Mutating a minibinder against a Holophagaceae protein-tyrosine-phosphatase

An arginine sits beside a tyrosine on a surface loop of a protein-tyrosine-phosphatase from Holophagaceae. This loop and the helices near it form the site for a 94-residue minibinder. The structures described here are predicted, and each verdict on binding comes from scoring their interfaces, with nothing measured experimentally.

The target sequence is: MLPGRPSSILVLCEGNHCRSPLAEGLLRQALPGVQVASAGLACTEGWGPHPLVVQFMGNHDIDLTRFRSRAFQPAMAEAADLILVMDRDQQAWCASLAPSARDRIHLLGHWLEPARQEIEDPYRKPHDVFIMVYRTIVDAVAAWRTHLLRLPEAP

The binder starts as: MIEEILEEMFEEMMEGAENIDNEKARELFREIVEESRRRIKEEGLTDPAEIFRVLFEVLKEYAEKYPEYINDKVFDELYQIYMKALADYIARLQ

The predicted pose of the binder on its target:
Amino acid sequence: MLPGRPSSILVLCEGNHCRSPLAEGLLRQALPGVQVASAGLACTEGWGPHPLVVQFMGNHDIDLTRFRSRAFQPAMAEAADLILVMDRDQQAWCASLAPSARDRIHLLGHWLEPARQEIEDPYRKPHDVFIMVYRTIVDAVAAWRTHLLRLPEAP
Amino acid sequence: MIEEILEEMFEEMMEGAENIDNEKARELFREIVEESRRRIKEEGLTDPAEIFRVLFEVLKEYAEKYPEYINDKVFDELYQIYMKALADYIARLQ
């Protein structure tokens, strides 16, 4: 686990359209002074977020209309103090692409109860799955904020 | 004003359908959009999340009924048309 608060966080999901843009916006708001970015492990670059994600972030006064998806590169993982992924498959996937970062890769849902620690892809799923994923990510970000703020600030 | 923006969303979906290669899949998508329009107007829906619920429900119903025409690839193409049109609808509401 981290000895102090991270200066940078990278959030990954598969497409960088639904889960990671949502988590990026919420983390950036929750942790002022921390550089937060997101990327997709298998994404088409230049796409905006899912429209429901844009709407959900409007509820938090977070404007994602300028957001554009970007593909994960190993250098991004090497530059990040903390890497947050949606499930254990993505954890293994990121570690295979950036082995030196393995010990910095954790689940976004790490602090939640076990049934919610892996956050499913809402892409092409019913509306209630989107709502569930959204609520889970809100809770996960809040839990990370609580945990990280207990750590000493970097000197 | 909101009815006009909603109709623009459905028109955008219909325009997207013209890019679908398979003729039967194109016809089915036009039916999907018209059925979605009917349900959305009947329920008086203007909230994007409620609109998405109906759009997805109708698409899913048609995909289950016509799996030979709405396979995984076609479903994804139709879903992407939805995402683009709904994103534009949300932008016009603001």

The arginine is the target's Arg124. In the starting model, it forms salt bridges with Asp72 and Asp76 on binder helix 4, which continues past target Tyr123, His50 and Pro51. Binder helix 3 covers the target from Arg124 to His127 and also reaches its Leu52 and Gln55. Each variant carries one mutation and is compared with the parent sequence, meaning the best design so far.

The first variant, Phe75Ile in helix 4, is disfavored by the calculation. Both side chains lie against target Arg124, but with isoleucine present, binder Phe52 loses contact with target His127. A side chain branched at its beta carbon may sit less comfortably in this helix and shift nearby packing. Phe75 is retained.

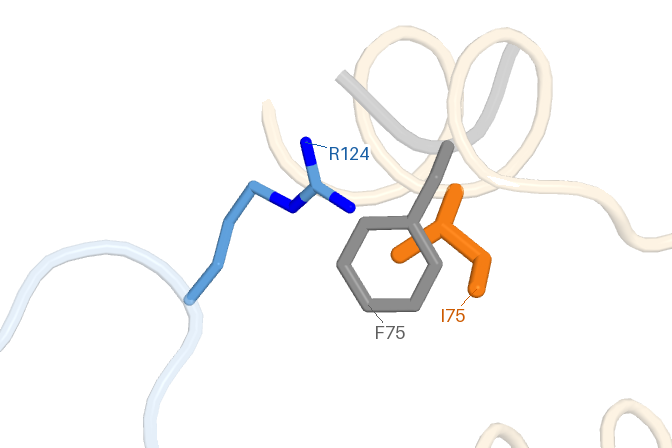
Phe75Ile beside target Arg124, with the old side chain in gray, the new one in orange and the target residue in blue. Dashes in these pictures mark polar contacts in a single prediction; a bond that most other predictions lack is treated as absent in the text.

With Ala49Leu in helix 3, predicted affinity increases greatly. Alanine offers only a backbone hydrogen bond to target Gln55. Leucine gives up that bond but reaches target Leu52, His127 and Ile131, probably covering a largely nonpolar patch that a methyl group leaves exposed. This variant becomes the parent sequence.

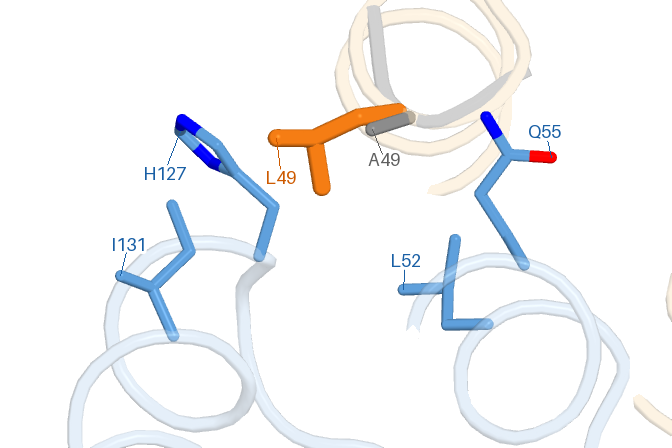
Ala49Leu with target Leu52, Gln55, His127 and Ile131.

Tyr79His, in helix 4, is far inferior by the score. The binder's tyrosine rests against target His50, Tyr123 and Arg124, and hydrogen-bonds to both His50 and the Arg124 backbone. Histidine still meets Tyr123 and Arg124, but makes neither bond and no longer touches His50. Although aromatic and polar, it appears too short to link the two target loops.

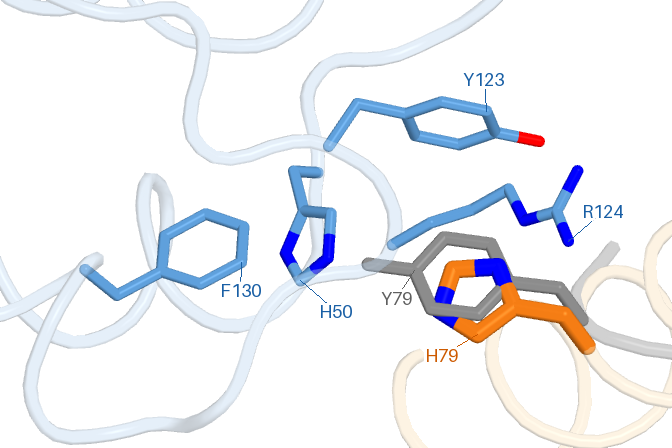
Tyr79His with target His50, Tyr123, Arg124 and Phe130.

Farther along helix 4, Leu86Ala is expected to hurt binding severely. Alanine remains in contact with target Pro51, as leucine is, while binder Phe52 separates from target His127. These changes only partly explain so large an effect. Leucine presumably buries more of the proline ring and steadies the binder's position.

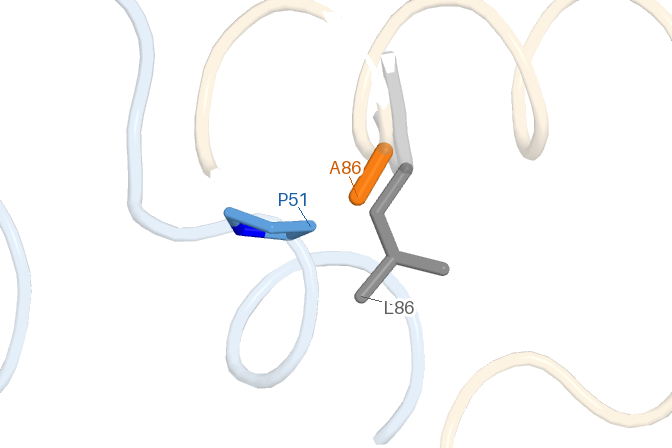
Leu86Ala next to target Pro51.

The Tyr79Glu variant is strongly disfavored by the calculation. Glutamate only grazes target Tyr123 and Arg124, and both of the tyrosine's hydrogen bonds disappear. An acid near an arginine might seem attractive, yet this one forms no salt bridge, and added packing between binder Asp72 and target Arg124 evidently does not compensate.

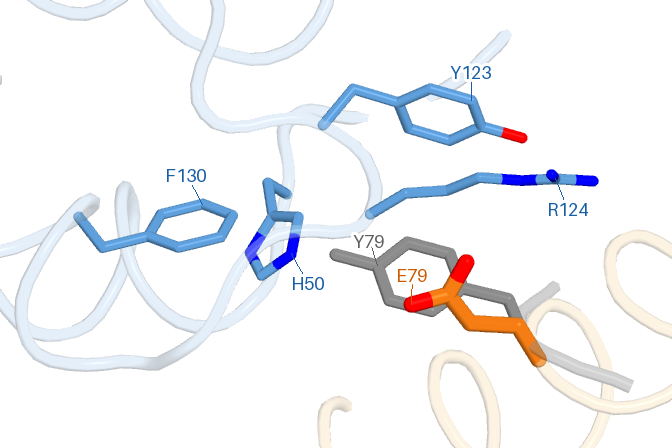
Tyr79Glu among target His50, Tyr123, Arg124 and Phe130.

Predicted affinity decreases sharply with Tyr79Leu. Leucine preserves contact with target Tyr123 and Arg124, but it does not reach target His50, and its side chain cannot form hydrogen bonds. Nonpolar bulk alone seems insufficient at this position.

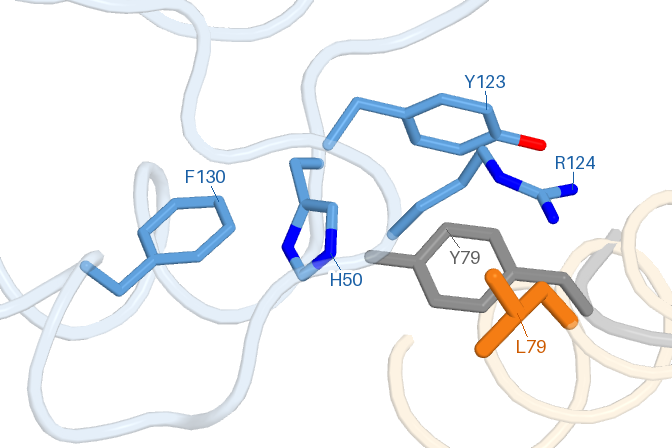
Tyr79Leu shown with target His50, Tyr123, Arg124 and Phe130.

By the score, Tyr79Thr is much inferior to the parent sequence. The prediction gives no reliable placement for this variant, so its contacts cannot be interpreted. Threonine has a hydroxyl group, but probably holds it too near the backbone to stand in for tyrosine's.

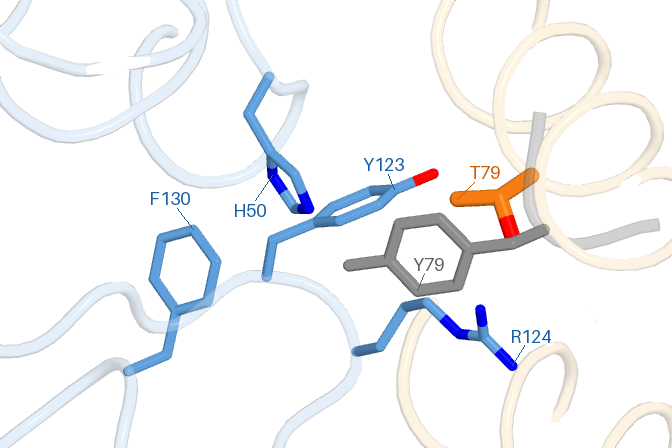
Tyr79Thr and target residues His50, Tyr123, Arg124 and Phe130.

The calculation heavily disfavors Asp76Leu, one turn away in helix 4. Aspartate forms a salt bridge with target Arg124 and a hydrogen bond with target Tyr123, against which it also rests. Leucine is similar in size but keeps only the packing against Tyr123. This suggests that the position depends on the carboxylate's charge and hydrogen bonding.

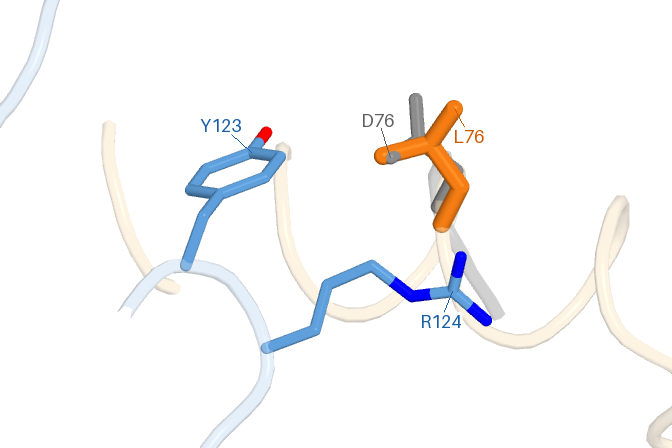
Asp76Leu with target Tyr123 and Arg124.

Lys65Glu, in helix 3, leaves predicted affinity essentially unchanged. Neither residue makes a consistent contact with the target, which probably explains why even a charge reversal is tolerated. With no gain, the mutation is not carried forward.

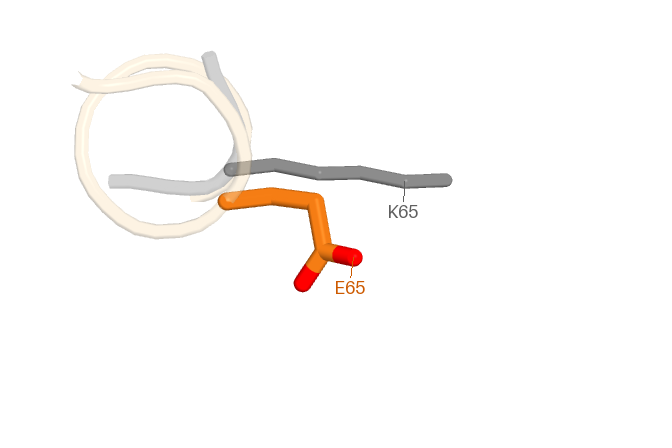
Lys65Glu, with no target residue near enough to be drawn.

Phe56Met, also in helix 3, is expected to hurt binding. The phenyl ring lies along target Arg124, Lys125 and Pro126, whereas methionine touches only Arg124. A narrow, flexible chain seems to cover this loop less well than a flat ring.

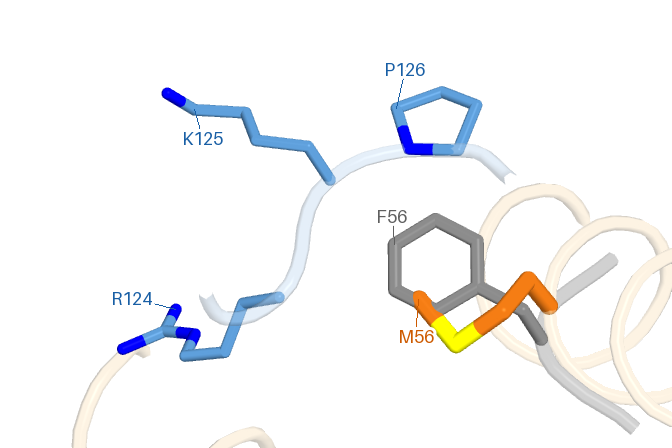
Phe56Met alongside target Arg124, Lys125 and Pro126.

The Phe75Leu variant is about level with the parent sequence by the score, and is not adopted. Leucine maintains the contact with target Arg124. So does the disfavored isoleucine, so that contact cannot explain the difference between them. Leucine's greater compatibility with helices is a plausible reason, although the two mutations are tested in different parent sequences.

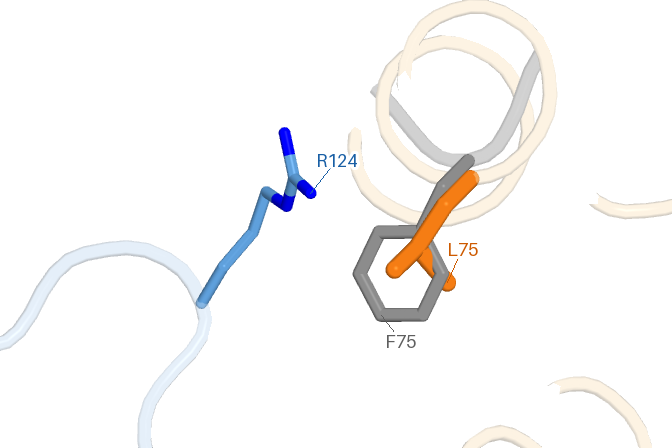
Phe75Leu beside target Arg124.

With Met83Ser in helix 4, predicted affinity decreases. Methionine spans target His50 and Pro51, while serine retains only Pro51. The short, polar side chain probably leaves ring surface uncovered that methionine can bury.

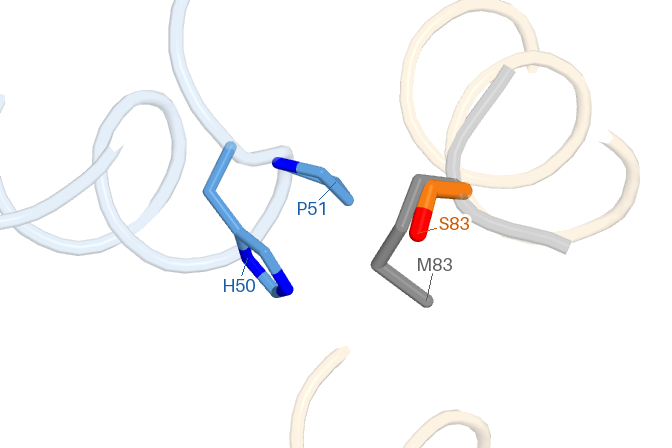
Met83Ser with target His50 and Pro51.

Tyr79Ala is expected to hurt binding greatly. The modelled placement is too uncertain to show which contacts survive. Alanine has neither the ring nor the hydroxyl, and the result agrees with the other mutations here in suggesting that the site needs both.

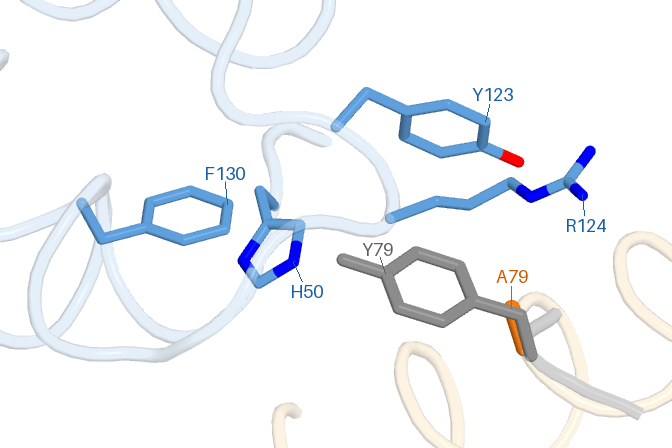
Tyr79Ala laid onto the earlier design's pose, with target His50, Tyr123, Arg124 and Phe130.

In helix 3, Phe52Val is strongly disfavored by the calculation. The binder's phenylalanine nestles among target His50, Leu52, His127 and Phe130, of which valine reaches only Leu52 and His127. The losses spread: binder Leu49 parts from target Leu52, and binder Phe56 from target Arg124 and Lys125. Meanwhile, binder Asp72 gains packing against target Arg124, and binder Tyr79 touches and hydrogen-bonds to target His17. This rearrangement suggests that the large ring helps to seat both helices.

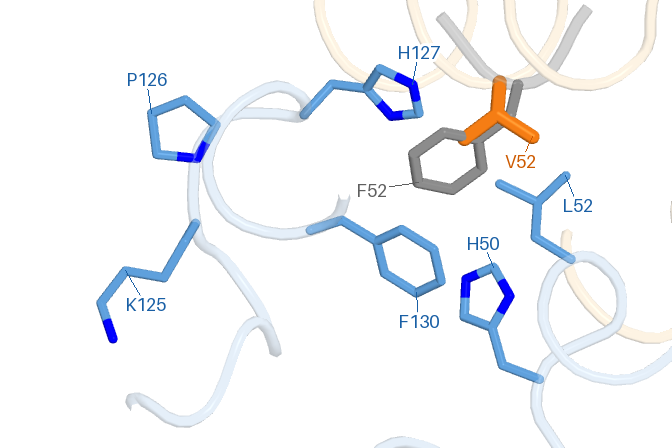
Phe52Val with target His50, Leu52, Lys125, Pro126, His127 and Phe130.

At the same position, Phe52Tyr is favored by the calculation. Tyrosine preserves the ring's contacts with target His50, Leu52, His127 and Phe130, and adds a hydrogen bond to the backbone of target Lys125. The gain probably comes from a hydroxyl finding a partner at no cost to packing. This variant, which also carries Leu49, becomes the parent sequence.

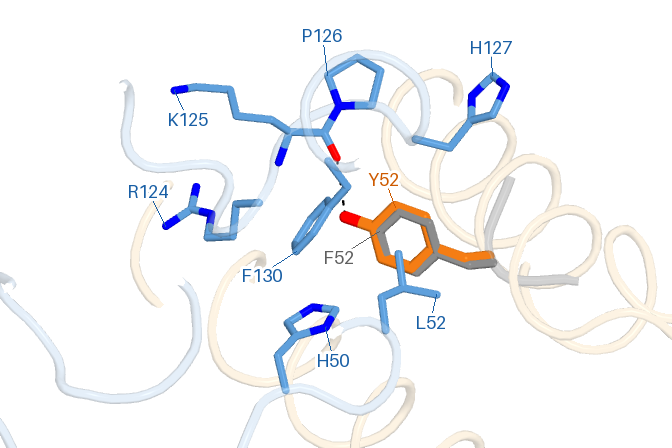
Phe52Tyr with target His50, Leu52, Arg124, Lys125, Pro126, His127 and Phe130.

Phe56His makes no appreciable difference to predicted affinity. Histidine stays against target Lys125 and Pro126, and trades packing against target Arg124 for a hydrogen bond to its backbone. Unlike methionine, it offers a flat ring that follows the loop, which may be why it is tolerated. The parent sequence keeps Phe56.

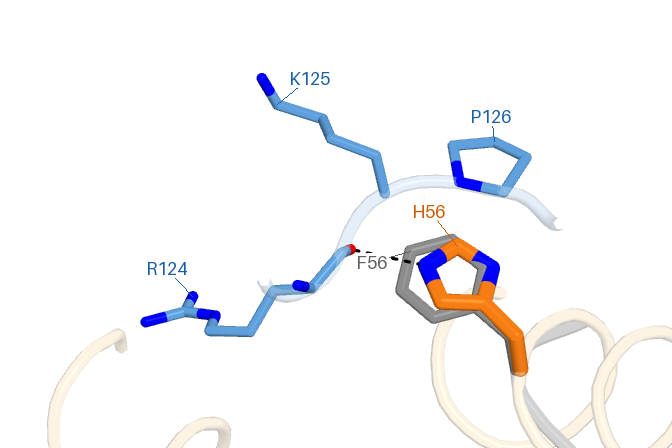
Phe56His alongside target Arg124, Lys125 and Pro126.

The best design overall combines Ala49Leu and Phe52Tyr. It is far superior to the starting design by the score, and its interface is predicted with confidence.

Its sequence is: MIEEILEEMFEEMMEGAENIDNEKARELFREIVEESRRRIKEEGLTDPLEIYRVLFEVLKEYAEKYPEYINDKVFDELYQIYMKALADYIARLQ

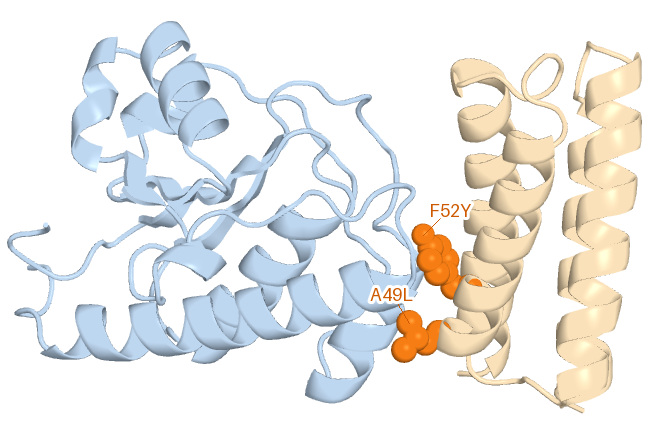
The final complex, with the target in pale blue, the binder in pale orange and the side chains from Ala49Leu and Phe52Tyr as orange spheres.

On binder helix 3, the predictions favor leucine at position 49 to reach target Leu52, His127 and Ile131. They favor a large aromatic residue at 52, preferably tyrosine with its bond to the target's Lys125 backbone, and a flat ring at 56 along the target loop, where phenylalanine and histidine serve about equally.

On binder helix 4, they favor aspartate at 76 to engage target Arg124 and Tyr123, and tyrosine at 79, over every replacement tried, to link target His50 with the Arg124 backbone. Phenylalanine or leucine suits 75, while Met83 and Leu86 supply nonpolar bulk over target Pro51. The changes they warn against are shrinking binder residues 52, 83 or 86, placing isoleucine at 75 or methionine at 56, exchanging the acid at 76 for a nonpolar group, and replacing Tyr79.